# Fitting a nanobody to a VRR-NUC domain protein

How does a binder grip a surface where oily side chains lie among charged ones? Covering the first can pay, while stripping water from the second can cost. That was the problem posed by a mostly helical site on our target, a VRR-NUC domain-containing protein from Micrococcaceae.

The target: MTVKTTKDVHPVLQWDERTFQKMVVDAARLLGYRQIYHTHNSKRSQPGFPDLVLVSTARKRTLFVELKTMTGKVSPYQEEWIGALREAGQEAVILRPSDWRSRRVHAILSGEEVLCA

The starting nanobody: QVQLVESGGGLVQAGDSLRLSCAASGRTSSVAFMGWFRQALGKEREFVAVIFWINGYPYYTDSVKGRFTISRDNAKNTVYLQMNSLKPEDTAVYYCARKDFDSSTDSSLDDDGLYWGQGTQVTVSS

Predicted starting complex, target first:
């Protein structure tokens, strides 16, 4: 197996998905998303549904979030779900730890960045 | 096990600044975030600002963004809240809060586990 050298030693970029999910969920709770649904792998459902659904009644907002590590691959099923949700007028996004480092996660959760067309 | 001691509250006039401090004692290396919540008379406690410990990144509630700055001193296990351009609506008891990074204790809910200080009063008169 080829060992890949990272260009960036920033600790955030090294996060595994579980750590990244915990950080996003904590930030969402702080920013007023009081209903948070963690999707689970289920053989009874279509593959590729986003990892998180975040709801804030105060902000009148629902977010569908797929989480990936910096190297994690987005499956065609996940791309199809994200695309369909967006076409249906929903805010859906794929996030990586670089989005935390750039503060894009904060911008999305705070409403400074809106994801609908 | 963890004790949080706030200081720096007081009575000031609108437009003034205050700096709050919160020192954490007790032994743990698993801090997820530390910061501040506030509770005005007759209202629910609300989020003000936290700093995520792993990367030092701050988060703020909308009403204080641009006026308040949270910072930390890792060597002293202390967080600070610099409150500039204070308004009467900032009047509240300010509570230091800490959440530890421990997913096994909170199981599937993972929504509580905050440690709280005793609070420090901030009063902003017009």
């Amino acid at each position: 197996m080829t060992v890949k050298t990272t260009k960036d030693v920033h600790p955030v970029l090294q996060w595994d998905e579980r750590t990244f999910q915990k950080m996003v969920v904590d930030a969402a709770r702080l920013l007023g998303y009081r209903q948070i649904y963690h999707t689970h792998n289920s053989k009874r459902s279509q593959p590729g549904f986003p990892d998180l659904v975040l709801v804030s009644t105060a902000r009148k907002r629902t977010l569908f979030v797929e989480l990936k590590t910096m190297t994690g691959k987005v499956s065609p099923y996940q791309e199809e779900w994200i695309g369909a949700l967006r076409e249906a007028g929903q805010e859906a996004v794929i996030l990586r730890p670089s989005d935390w480092r750039s503060r894009r996660v904060h911008a999305i959760l705070s409403g400074e960045e809106v994801l609908c067309a | 096990q963890v004790q949080l001691v706030e200081s720096g509250g007081g009575l000031v006039q609108a437009g003034d600044s205050l700096r709050l401090s919160c020192a954490a004692s007790g032994r743990t290396s698993s801090v997820a975030f530390m910061g501040w919540f506030r509770q005005a008379l007759g209202k629910e406690r609300e989020f003000v600002a936290v700093i995520f410990w792993i990367n030092g990144y701050p988060y703020y509630t909308d009403s204080v963004k641009g006026r308040f700055t949270i910072s930390r001193d890792n060597a002293k296990n202390t967080v600070y809240l610099q409150m500039n351009s204070l308004k009467p609506e900032d009047t509240a008891v300010y509570y230091c809060a800490r959440k530890d990074f421990d997913s096994s204790t909170d199981s599937s809910l993972d929504d509580d586990g905050l440690y709280w200080g005793q609070g420090t009063q901030v009063t902003v008169s017009s």

Nothing here was measured; every structure and outcome was computed. Numbering runs sequentially along each chain, rather than by an antibody scheme. Each step mutated the best design so far, so mutated residues are always the binder's, and the partners they touch are the target's.

## Y59G + F101Q

We began with Y59 in CDR2, which lay against target A27, L31, W100 and H106, and F101 in CDR3, against target K22. As a variant of the starting design, Y59G + F101Q was predicted to be a far weaker binder. No reliable pose emerged. Removing two aromatic rings probably sacrificed buried surface.

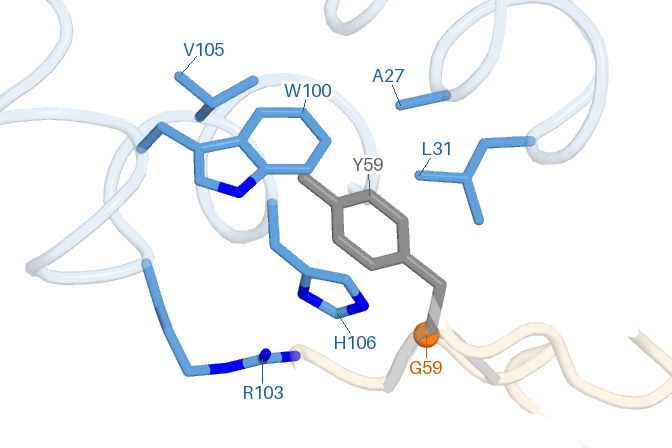
Y59G on the earlier pose, with the old side chain gray, the new residue orange, and target residues including A27, L31, W100 and H106 blue. Each close-up shows one of several predicted models, with close polar atoms joined by dashes; the description keeps to bonds found in a majority of the models.

## F33P + Y59G

Next, the same tyrosine was replaced along with F33 in CDR1, which touched target D26 and L30. In the model, this rendered the binder much less sticky, again with no trustworthy pose. Suspicion fell on the shared Y59G, although proline could also have distorted CDR1.

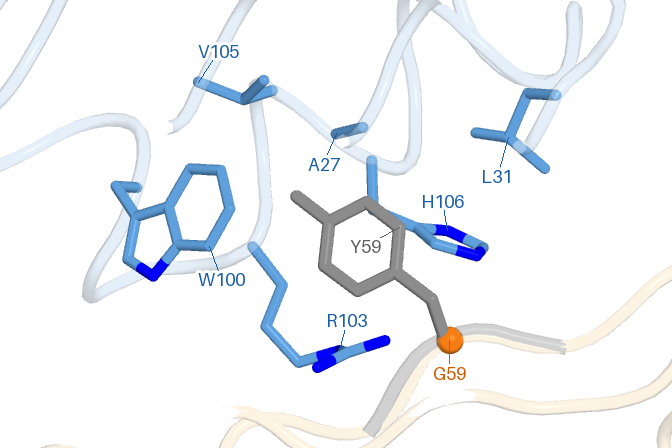
Y59G on the earlier pose, near target A27, L31, W100 and H106.

## F33W + I54M

Here F33, beside target D26 and L30, grew, and I54 in CDR2, beside target W15, became methionine. With both present, predicted binding appeared greatly enhanced, making this the best design so far.

W33 hydrogen-bonded to target D26, and M54 reached target P11, V12 and W15. The pose shifted, trading hydrogen bonds from binder Y57 and P58 for one from binder N55 to the target's W100 backbone. The indole's donor group and methionine's reach may both have helped.

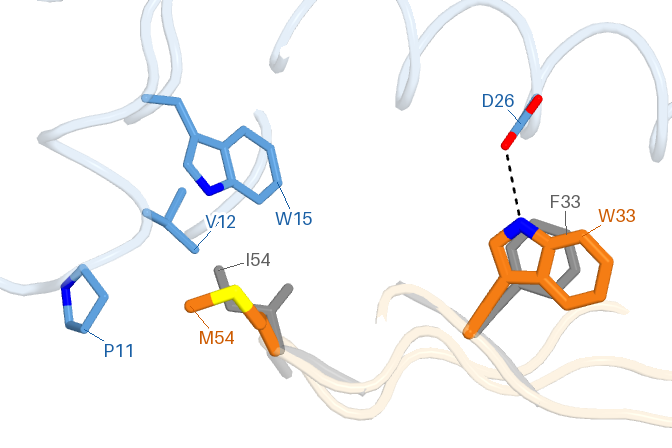
F33W + I54M with target P11, V12, W15 and D26, the old binder overlaid on the new pose.

## F52L + F101V

F52 in CDR2 now touched target M23, A27, W100 and H106, and F101 touched target W15, T19 and M23. The F52L + F101V variant was a much weaker binder in the prediction, lacking a convincing pose. Smaller aliphatic groups perhaps could not fill the space the rings left.

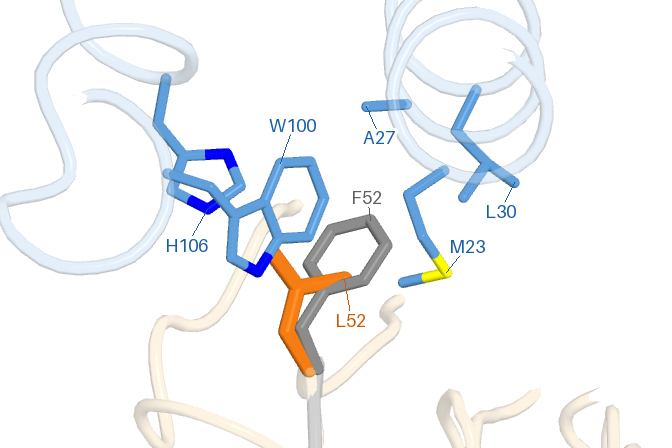
F52L on the earlier pose, among target M23, A27, L30, W100 and H106.

## N55D + D110R

N55 in CDR2 hydrogen-bonded to target W100, R103 and H106, while D110 in CDR3 had no lasting partner. These mutations rendered the modelled binder less sticky.

In a shifted pose, D55 touched target V12 and hydrogen-bonded to W100, and R110 stayed unengaged. Lost hydrogen bonds, including that from binder W33 to target D26, may have contributed.

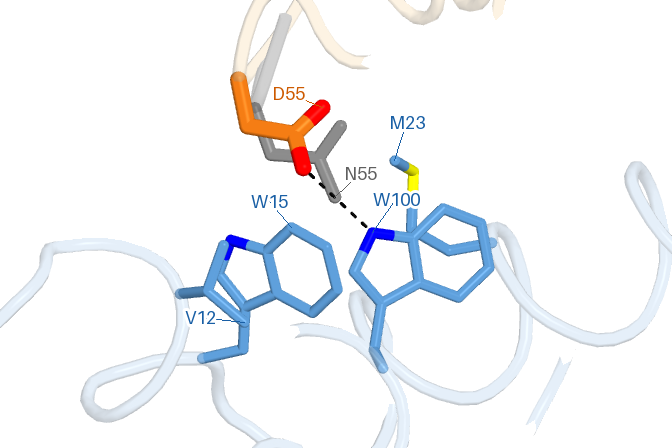
N55D on the new pose, with target V12, W15, M23 and W100.

## N55D + Y57M

The same asparagine mutation then came with a change to nearby Y57, which rested on target R103 and H106. In the presence of this pair, computed binding appeared enhanced, and it became the best design so far.

The pose moved. D55 touched target V12 and W15 and hydrogen-bonded to W100, while M57 lay along target W100, R101 and R103. Binder W33 exchanged its hydrogen bond for contact with target L30. Since N55D featured in both steps, methionine's flexible fit plausibly made the difference, though the absence of D110R could also have mattered.

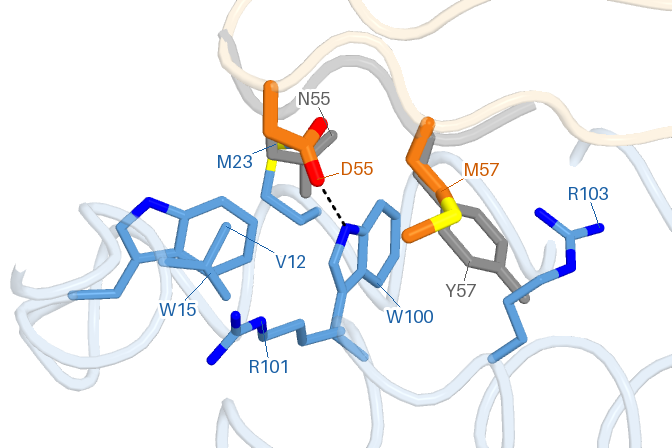
N55D + Y57M on the new pose, with target V12, W15, W100, R101 and R103.

## F52D + Y59E

By now F52 covered target M23, D26, A27, L30 and W100. Y59 kept its original neighbours and hydrogen-bonded to the target's H106 backbone. The doubly acidic variant was predicted to bind far more weakly, with no dependable pose. Burying carboxylates against mostly nonpolar surface was probably too costly.

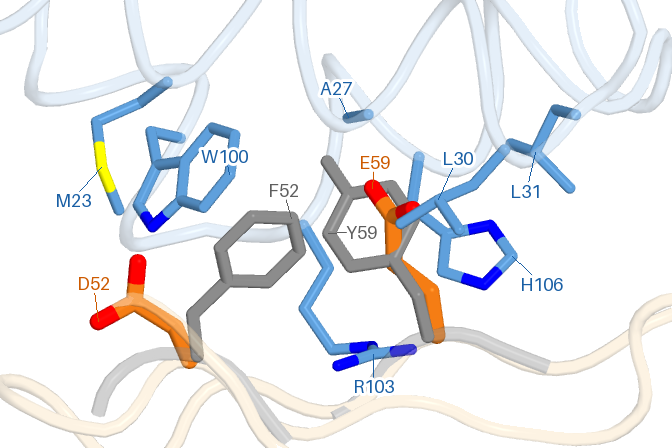
F52D + Y59E on the earlier pose, facing target M23, A27, L30, L31 and W100.

## W33I + S108R

W33 leaned on target L30, and S108 in CDR3 grazed target R29. The mutations left the binder less sticky in the model. I33 touched target D26 instead, R108 found no stable partner, and binder K99 came near target K22. Reduced cover of the leucine and repulsion between lysines were both plausible costs.

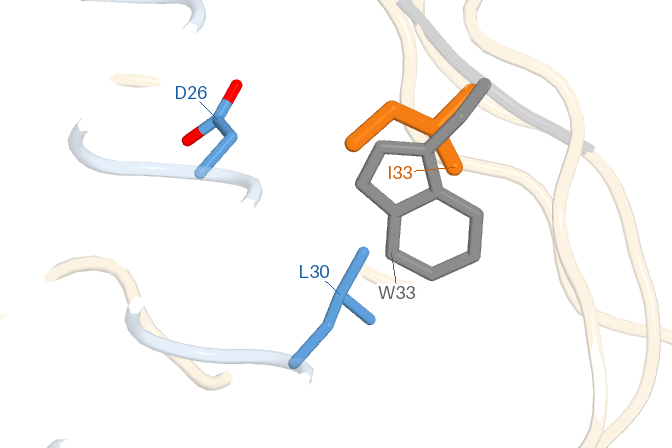
W33I beside target D26 and L30.

## F52R + L109R

Arginines next replaced F52, on the patch around target A27 and W100, and the binder's L109, a CDR3 residue without steady contacts. In their presence, predicted binding appeared sharply diminished. No pose was credible, and the likeliest reason was a charge forced into that oily patch.

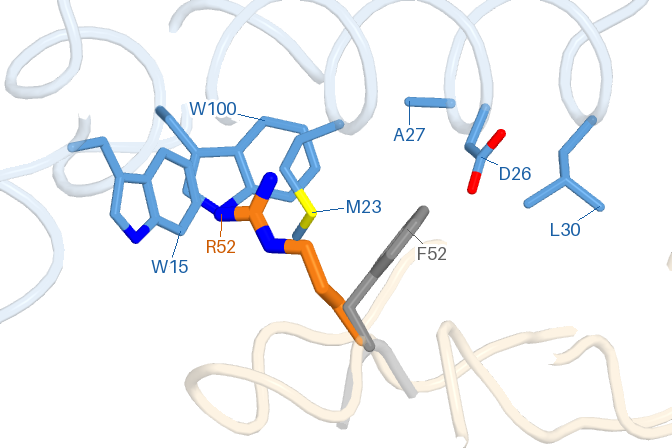
F52R on the earlier pose, near target M23, D26, A27, L30 and W100.

## Y59N + L109Y

Y59 spanned target A27, L31, W100 and H106, whereas binder L109 remained unattached. As a variant of the best design so far, Y59N + L109Y was a weaker predicted binder.

N59 kept only target H106, and Y109 made a backbone hydrogen bond to target R29. Binder F52 also lost target D26 and L30, suggesting that the tyrosine at 59 had supported neighbouring contacts.

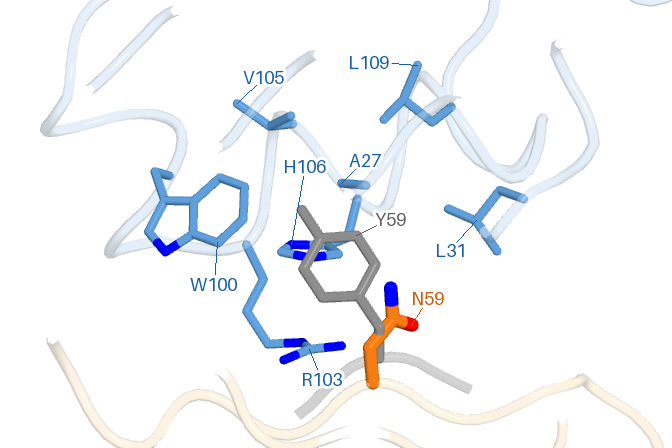
Y59N with target A27, L31, W100 and H106.

## F52M + D55G

Both old residues met target W100, F52 through its ring and D55 through a hydrogen bond. Replacing them rendered the modelled binder far less sticky, and its placement became uncertain. Methionine may have been a poor substitute for a flat ring, or glycine may have loosened the loop.

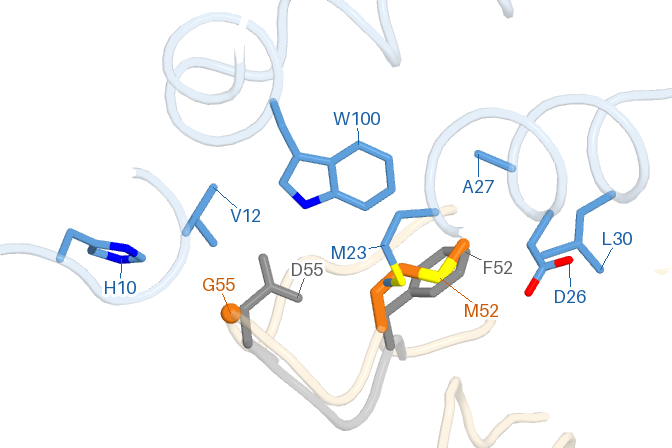
F52M + D55G with target V12, M23, A27, L30 and W100.

## S103I + S107E

In CDR3, binder S103 had no regular partner and S107 only brushed target R29. With S103I + S107E, predicted binding appeared essentially unaffected, and the pair was not kept. Neither new residue held a contact, so both presumably stayed in water.

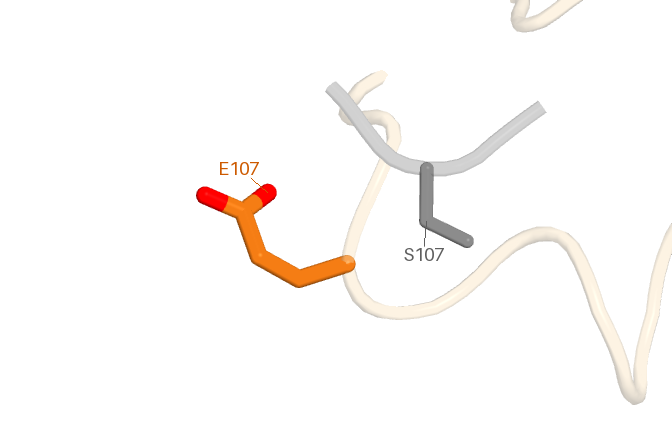
S107E on the new pose, with no target residue close enough to draw.

## M57F + S108Y

M57 lay along target W100, R101 and R103, and S108 skimmed target R29. The variant with rings at both positions was computed to be a far weaker binder. F57 retained only target R103, Y108 held nothing, and binder Y59 lost its hydrogen bond. A rigid ring perhaps could not follow the surface as methionine had.

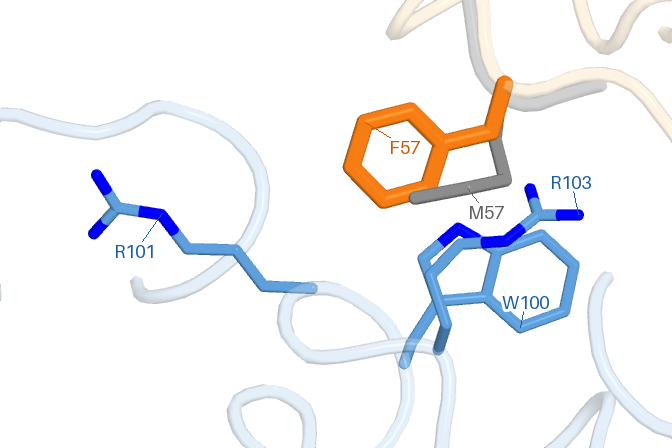
M57F with target W100, R101 and R103.

## M57L + S108A

From those same contacts, M57 became leucine and S108 alanine. This made the binder much less sticky in the prediction. L57 touched target W100 and R103 but missed R101, while A108 merely grazed target K22, V25 and R29. Both replacements at 57 had thus lost target R101, hinting that methionine's long, unbranched shape mattered.

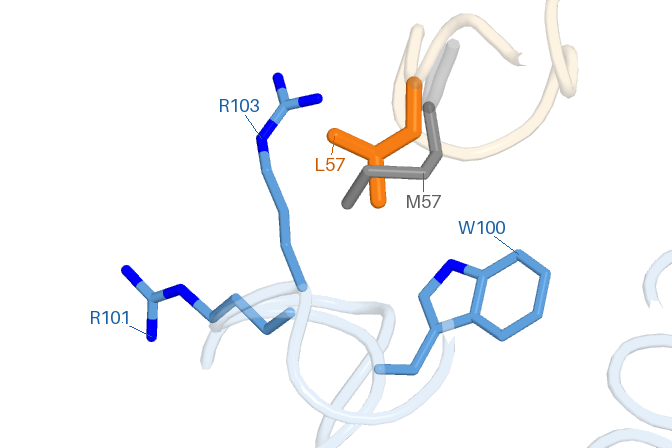
M57L with target W100, R101 and R103.

## D106E + L109G

Neither D106 nor L109 in the binder's CDR3 consistently reached the target. After both were mutated, modelled binding appeared about the same, and the best design so far stood. The replacements were equally detached, which probably explained the tolerance.

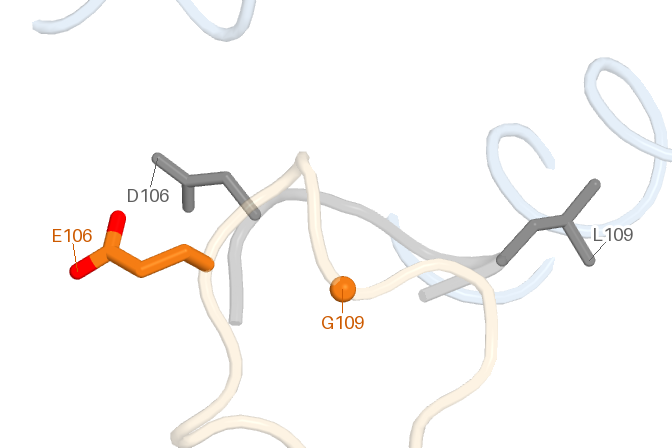
D106E + L109G on the new pose, with no target residue within drawing distance.

## V50L + S107D

V50 in CDR2 pressed on target L30, and S107 lightly touched target R29. The V50L + S107D variant was expected to be a far weaker binder, and gave no reliable pose. Because an acid at 107 had been tolerated earlier, crowding by the larger leucine seemed the likelier cause.

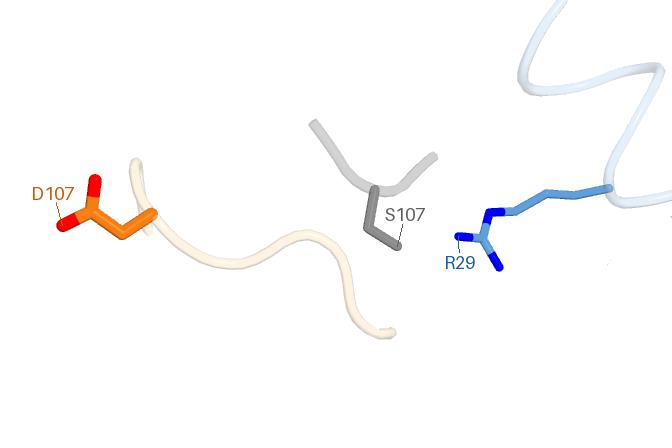
S107D on the earlier pose, near target R29.

## D55Y + Y59F

D55 hydrogen-bonded to target W100, and Y59 to the target's H106 backbone. These mutations rendered the binder far less sticky in the model. Y55 touched target P11, V12 and W15, and F59 kept the tyrosine's neighbours, but both hydrogen bonds vanished. Nonpolar contact apparently could not replace them, though neither loss was tested alone.

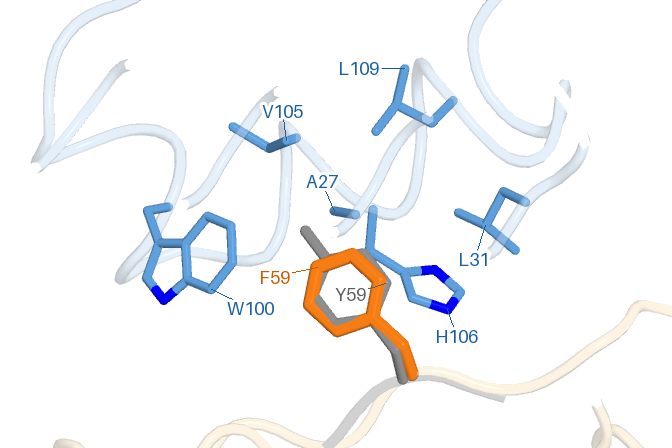
Y59F with target A27, L31, W100 and H106.

## F33W + I54M + N55D + Y57M

The best design overall carried these four mutations and was predicted to bind far better than the start, with a confidently modelled interface.

Its sequence: QVQLVESGGGLVQAGDSLRLSCAASGRTSSVAWMGWFRQALGKEREFVAVIFWMDGMPYYTDSVKGRFTISRDNAKNTVYLQMNSLKPEDTAVYYCARKDFDSSTDSSLDDDGLYWGQGTQVTVSS

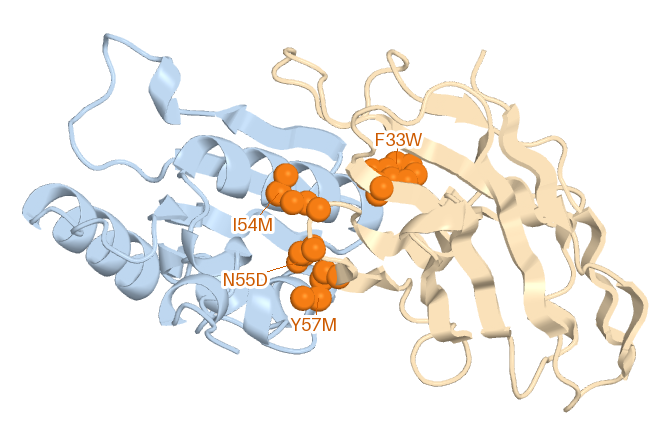
The final complex, with the target pale blue, the binder pale orange and the mutated side chains as orange spheres.

So what did this target want? The predictions favored a nonpolar centre built mainly from CDR2: phenylalanine at binder position 52 and tyrosine at 59, both over target A27 and W100, with binder W33, F37, F47 and a compact V50 around target L30. They favored flexible methionines at 54 and 57, and a hydrogen-bond acceptor at 55 facing target W100, although these arrived in paired mutations and had to share credit. Framework salt bridges joined binder D62 to target R59 and binder K65 to target E112.

The changes to avoid, by these predictions, were charged or nonaromatic residues at 52 and 59, extra bulk at 50, rings or branches at 57, and giving up the hydrogen bonds at 55 and 59 together. Binder positions 103, 106, 107 and 109 tolerated some changes, but offered no predicted gain.